A lysine next to the C-terminus of the target chain, from an AAA+ ATPase domain-containing protein, offered a nanobody backbone hydrogen bonds, a packing surface and a positive charge. All structures and binding outcomes described here were computed, not measured.

Target: MKMPIDCIKNFIGKKVLIKGEVKSGKTKLCEEILNEMIKYFPPSKITVIDLAPSKKYFKDIILGGTMSVPNGVIYLRPSIVYAPRLEGKNKEEVLELARRNAMNIENIFKIYENNPSEILFINDITLYFHAGSFERIIELIKYPKTLICNAYEGEKLHDDKESGITIREREMLKKFEEYMDIIIKL

Starting nanobody: QVQLVESGGGLVQAGDSLTLSCAASGRTFSIKAMGWFRQHPGKEREFVASILLSGGSTYYADSVKGRFTISRDDVKNMVYLQMNSLKPEDTAVYYCAATRKRILSLVGDEYDYWGQGTQVTVSS

Backbone model:
Amino acid sequence: MKMPIDCIKNFIGKKVLIKGEVKSGKTKLCEEILNEMIKYFPPSKITVIDLAPSKKYFKDIILGGTMSVPNGVIYLRPSIVYAPRLEGKNKEEVLELARRNAMNIENIFKIYENNPSEILFINDITLYFHAGSFERIIELIKYPKTLICNAYEGEKLHDDKESGITIREREMLKKFEEYMDIIIKL
Amino acid sequence: QVQLVESGGGLVQAGDSLTLSCAASGRTFSIKAMGWFRQHPGKEREFVASILLSGGSTYYADSVKGRFTISRDDVKNMVYLQMNSLKPEDTAVYYCAATRKRILSLVGDEYDYWGQGTQVTVSS
Repeated sequence: MKMPIDCIKNFIGKKVLIKGEVKSGKTKLCEEILNEMIKYFPPSKITVIDLAPSKKYFKDIILGGTMSVPNGVIYLRPSIVYAPRLEGKNKEEVLELARRNAMNIENIFKIYENNPSEILFINDITLYFHAGSFERIIELIKYPKTLICNAYEGEKLHDDKESGITIREREMLKKFEEYMDIIIKL
Repeated sequence: QVQLVESGGGLVQAGDSLTLSCAASGRTFSIKAMGWFRQHPGKEREFVASILLSGGSTYYADSVKGRFTISRDDVKNMVYLQMNSLKPEDTAVYYCAATRKRILSLVGDEYDYWGQGTQVTVSS
């Protein structure tokens, strides 16, 4: 980051995507940006949609964690977010968990759209890409003036029990990138 | 078909400043971002800084933030790394890199072209 105000100046009014592997620091970077932004914007103008999986650990893999948010920041999160590739025992279970995620996440999108904010953070948009609608997410990101989001891109979460969600995730991410002003890969 | 040539390395004292330059030649119109990496003795190459050639957005490694500045000269196809308040731990071979993707990447695999490297040595 440059000087604090100059870093934020580059992101204001932009759609920013931070991508990388598990444990690459995507969530931490989003937290750093958020903590810097609250020095210059009222927390009530900032919403975090947090889609990190509910399970922080699965077997020997550490999944991305939730964002810590300052007081006054609007925090929206589904009651549960599955990690379909890790929790599903077969193709059918992986697809069902992905479908449940998309439905639960779309309810959060509706809540946001009923009272949108100027600045939106999305932690781990990848969980929506498994079974969600591309058109739906593009509609959502039209609401804020500033978007800071992160997504998984890597090899460590690869085995999808032949469900196809890994390929779908990668394809959705590539399409999503075309709508981003700034892409940061960790 | 892009060649990158670094210059400006050398031996300096702790606390000194040094400017590295990277000259790009060839099919430079295809380059969308450039960056600097460094390799400490016996270690893997690590990210230092990057810049988008359109818009000028930058990103820095935590270890150099506030001390190093990446900048560009569009006319000359040059990218610079101004290194201030140098420390012995900044001793490394510094590499310029370029990518055809419009991305601020900390991951070397995203870069299509690399320079030969220039040595920076900071003595106590």

Numbering is sequential along each chain, not an antibody scheme. The nanobody's CDR3 lay along the target strand containing that lysine, K185. Binder L104 and L106 paired with the strand's backbone, while binder I103, V107 and E110 surrounded the lysine. All replacements were in the binder, and their contact partners belong to the target. Each mutant was compared with the parent, the best design so far.

## Mutant 1

R102W+I103F greatly reduced predicted binding. R102 had hydrogen-bonded to the backbone of D181, and I103 had rested against I183 and K185. The mutant could not be placed reliably. Both the loss of arginine's flexible donor group and the added aromatic bulk were possible causes.

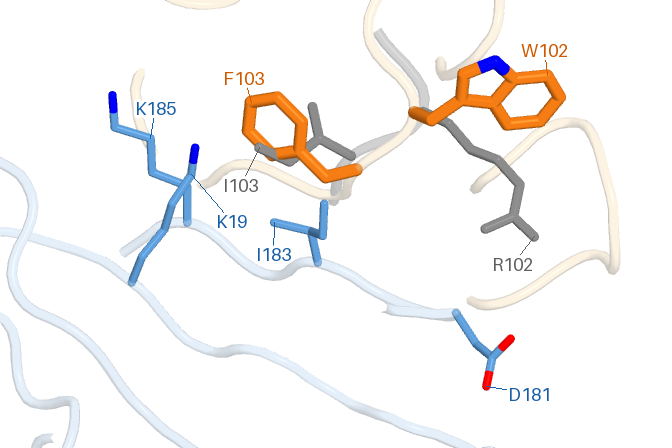
R102W+I103F overlaid on the parent's pose near D181, I183 and K185, with old side chains gray, new ones orange and target residues blue. Here and below, any dashes link polar atoms that lie close in one sampled model; the text counts only contacts that most of the models share.

## Mutant 2

Y59M+L106V left predicted binding essentially unchanged, and the parent was kept. Position 59 in CDR2 traded M1 and L29 for I184, possibly an even exchange of hydrophobic contacts. V106 preserved the backbone bond to K185 and the packing against L186.

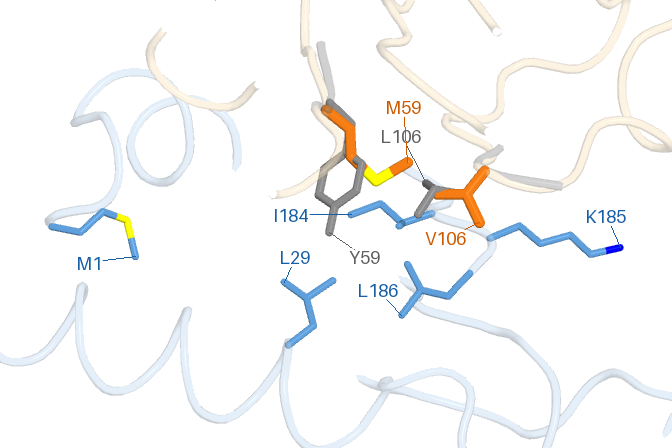
Y59M+L106V with target M1, L29, I184, K185 and L186.

## Mutant 3

S54R+L106E improved predicted binding and became the parent. Neither residue at CDR2 position 54 made steady contact, and E106 retained leucine's interactions with K185 and L186. Elsewhere, binder T58 gained a hydrogen bond to N10. That bond may have helped, but contacts at the replaced positions did not explain the gain.

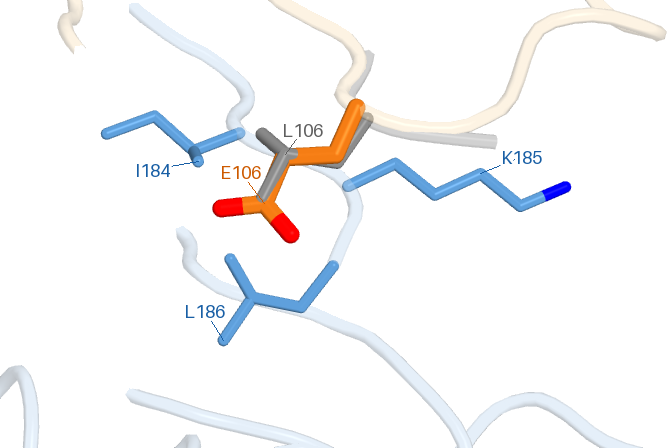
L106E beside target I184, K185 and L186.

## Mutant 4

With Y59S+L104I, the modelled interaction got much weaker. In this parent, Y59 lay against L29, I184 and L186, while L104 touched I184 and paired with the backbone of I183 and K185. No dependable pose emerged. Serine was probably too small to cover the hydrophobic patch, although isoleucine's branching near the backbone may also have mattered.

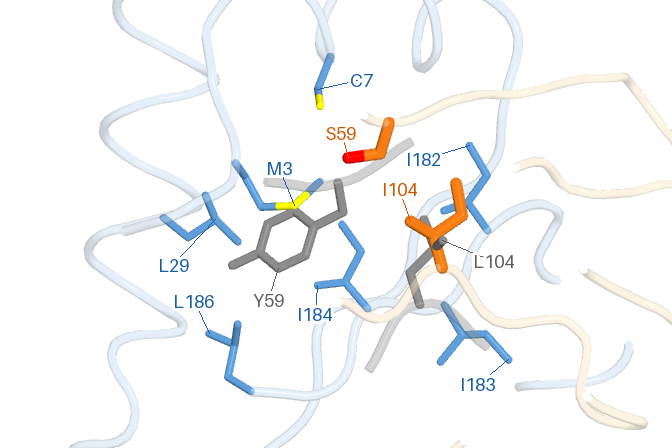
Y59S+L104I with target L29, I183, I184 and L186.

## Mutant 5

L52Y+I103L was predicted to strengthen binding, and both replacements were carried forward. In CDR2, L52 had only grazed D181, whereas Y52 lay against I182 and hydrogen-bonded to the backbone of I183. A ring tipped with a hydroxyl plausibly suited this hydrophobic strand and its polar backbone.

L103 kept the contacts with I183 and K185. Binder R102 gained bonds to the backbone of E177 and M180, while binder L104 lost its packing with I184. Neither replacement could be credited alone.

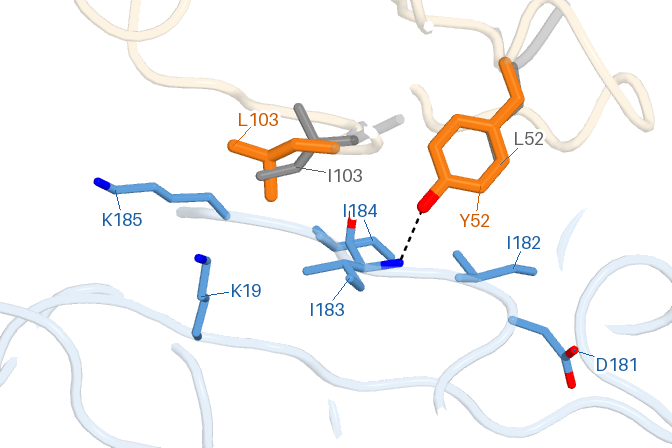
L52Y+I103L along target D181 to K185.

## Mutant 6

Y52L+T58I sharply reduced predicted binding. L52 made no steady contact, and I58 only brushed N10, which the T58 backbone had hydrogen-bonded. Binder R102 lost its bonds to E177 and M180, and binder K65 lost P4, although L104 regained I184. This reversal, with L103 still present, suggested that Y52 supported the parent's arrangement, but T58I could have contributed.

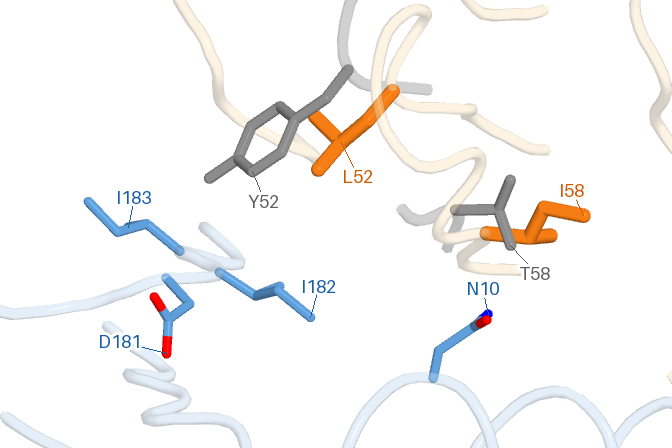
Y52L+T58I with target N10, I182 and I183.

## Mutant 7

Predicted binding fell steeply with T58S+L103W. The parent's T58 had bonded to N10, and L103 had sat against I183 and K185, but the mutant's placement was uncertain. Serine could in principle keep a backbone bond, so crowding by tryptophan seemed the likelier cause.

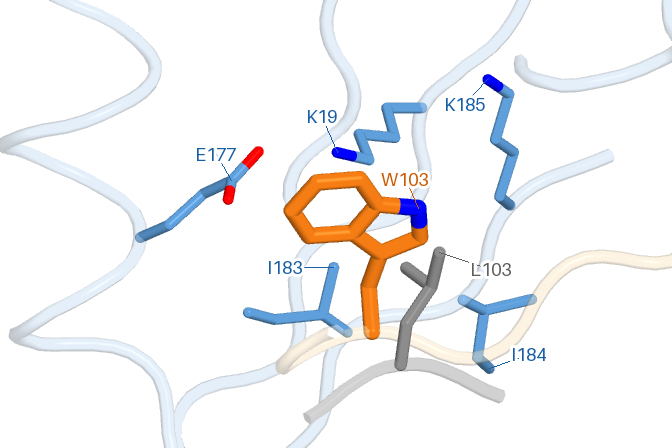
L103W overlaid on the parent's pose near target K19, I183 and K185.

## Mutant 8

S105M+V107G made the modelled interaction much weaker. Both CDR3 positions had bordered K185, S105 lightly and V107 closely, and no reliable complex was obtained. Glycine may have removed packing and loosened the loop, while methionine may have needed more room than serine.

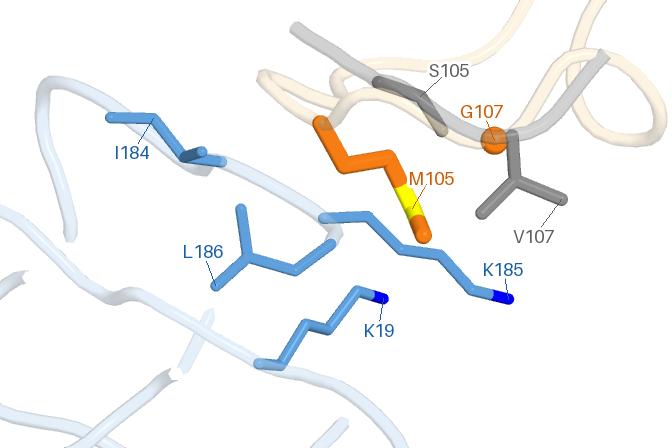
S105M+V107G overlaid on the parent's pose near target K185 and L186.

## Mutant 9

L103R+E106I was predicted to weaken binding greatly. The new contacts could not be assigned. Arginine brought a positive charge to where leucine had met I183 and K185, plausibly repelling the lysine. Position 106 had kept its contacts as leucine, valine and glutamate, making isoleucine the less obvious cause.

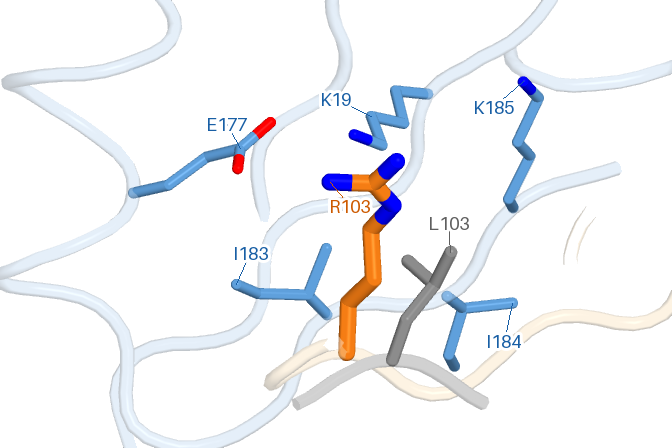
L103R overlaid on the parent's pose near target K19, I183 and K185.

## Mutant 10

With L103I+S105G, predicted binding was much reduced. I103 lost K185 and scarcely reached I183, G105 remained marginal to K185, and binder K65 lost M3. Isoleucine had packed at 103 in earlier parents, so its poor fit here may have reflected the presence of Y52 or a loop loosened by glycine.

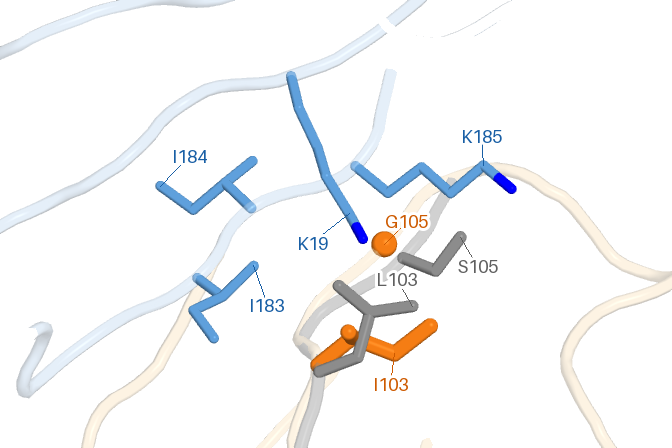
L103I+S105G beside target I183 and K185.

## Mutant 11

The modelled interaction got far weaker with E106D+E110K. E106 had lain against L186, and E110 had formed a salt bridge with K185 despite sitting near the like-charged E153. The mutant had no trustworthy pose. Reversing the charge probably turned attraction to K185 into repulsion, although the shorter D106 was not tested separately.

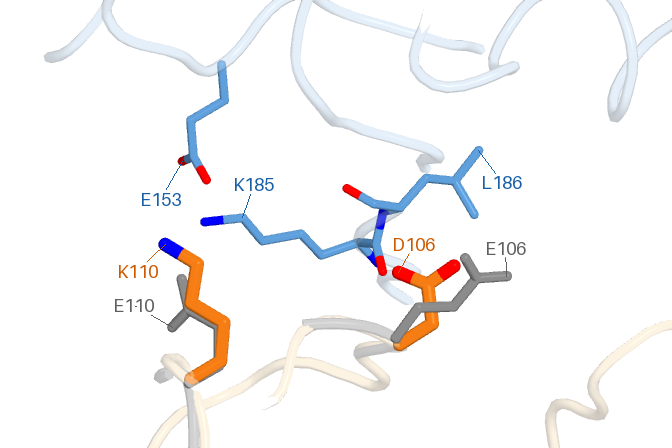
E106D+E110K overlaid on the parent's pose near target E153, K185 and L186.

## Mutant 12

Y52I+L103G caused a large reduction in predicted binding. It removed the ring and hydroxyl that had engaged I182 and I183, together with the leucine covering I183 and K185. The binder could not be positioned confidently, perhaps because both CDR2 and CDR3 had lost packing against the strand.

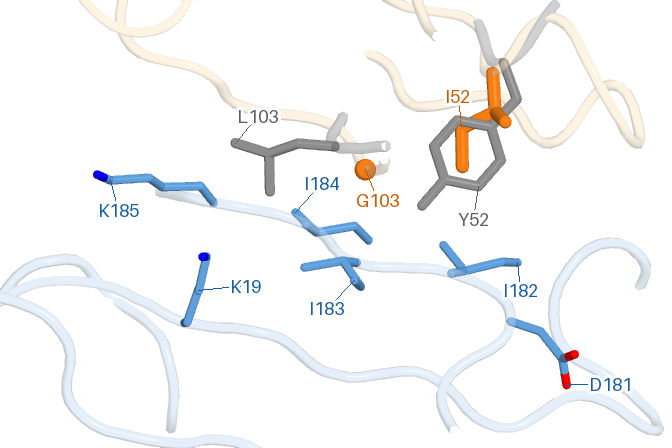
Y52I+L103G overlaid on the parent's pose near target I182, I183 and K185.

## Mutant 13

Y52F+L104R was predicted to weaken binding severely. Phenylalanine lacked the hydroxyl needed to bond to I183, and arginine placed a positive charge on a residue paired with the backbone of I183 and K185. Either could have been responsible, since the mutant's pose remained unresolved.

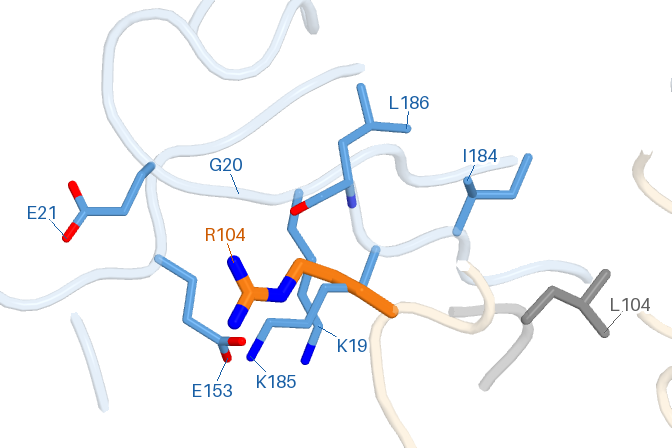
L104R overlaid on the parent's pose near target K19, E153 and K185.

## Mutant 14

Y52F+L104Y left the modelled interaction far weaker, again without a dependable pose. Tyrosine is neutral, so charge at 104 could not explain both results. The shared loss of the Y52 hydroxyl could, as could a large side chain disturbing the backbone pairing at 104.

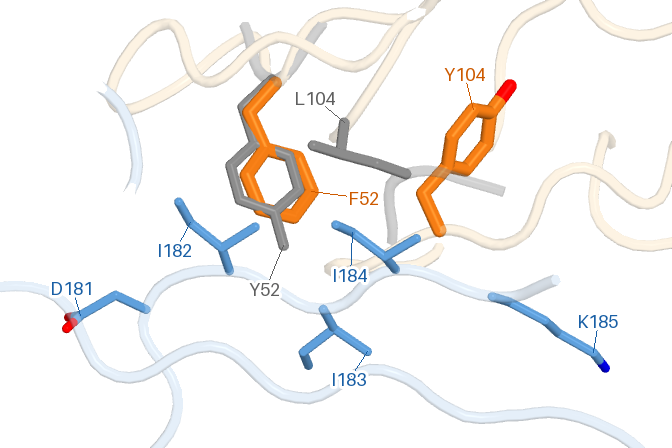
Y52F+L104Y overlaid on the parent's pose along target D181 to K185.

## Mutant 15

L103F+E106R greatly reduced predicted binding. Both positions kept their contacts, F103 additionally reached K19, and R106 hydrogen-bonded to the backbone of S24. However, binder framework residue K65 lost M3 and P4. The local contacts did not explain the decline, though the larger side chains may have shifted the nanobody.

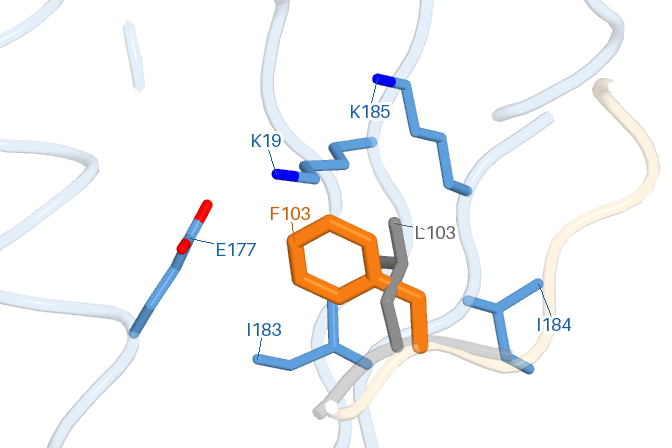
L103F with target K19, I183 and K185.

## Mutant 16

With L103R+L104D, the modelled interaction got much weaker. The leucines had supplied packing and backbone bonds to I183 and K185, and their replacements could not be located reliably. Charged side chains probably suited this largely hydrophobic strand poorly, and aspartate is also a poor strand former.

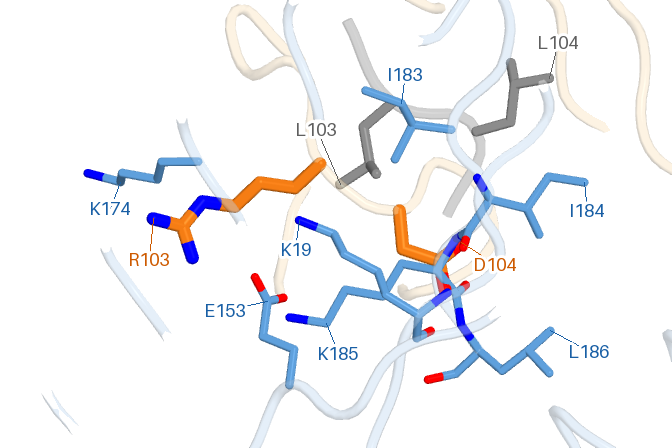
L103R+L104D overlaid on the parent's pose near target K19, I183 and K185.

## Final design

The best design was mutant 5, carrying L52Y+S54R+I103L+L106E. Its predicted binding was greatly improved over the start, with moderate confidence in the modelled interface.

Final nanobody: QVQLVESGGGLVQAGDSLTLSCAASGRTFSIKAMGWFRQHPGKEREFVASIYLRGGSTYYADSVKGRFTISRDDVKNMVYLQMNSLKPEDTAVYYCAATRKRLLSEVGDEYDYWGQGTQVTVSS

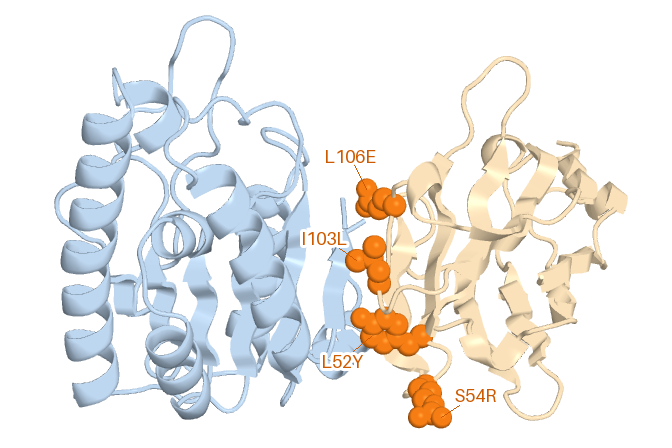
The final complex, with the target pale blue, the binder pale orange and side chains that differ from the start as orange spheres.

The predictions favored a binder that paired with the target's last strand through the backbone at 104 and 106, with leucine at 104 and some side-chain freedom at 106. Around target K185, they favored a medium aliphatic residue at 103, valine at 107 and glutamate at 110. Arginine at 102 supplied bonds to the nearby target backbone. In CDR2, tyrosine at 52 combined packing with hydrogen bonding, and a large, mostly nonpolar residue at 59 covered the patch around target I184.

The models disfavored mutants that removed Y52, put aromatic, charged or glycine residues at 103, replaced L104 or S105, or added positive charge near K185. Because replacements always came in pairs, these preferences for individual positions remained inferences.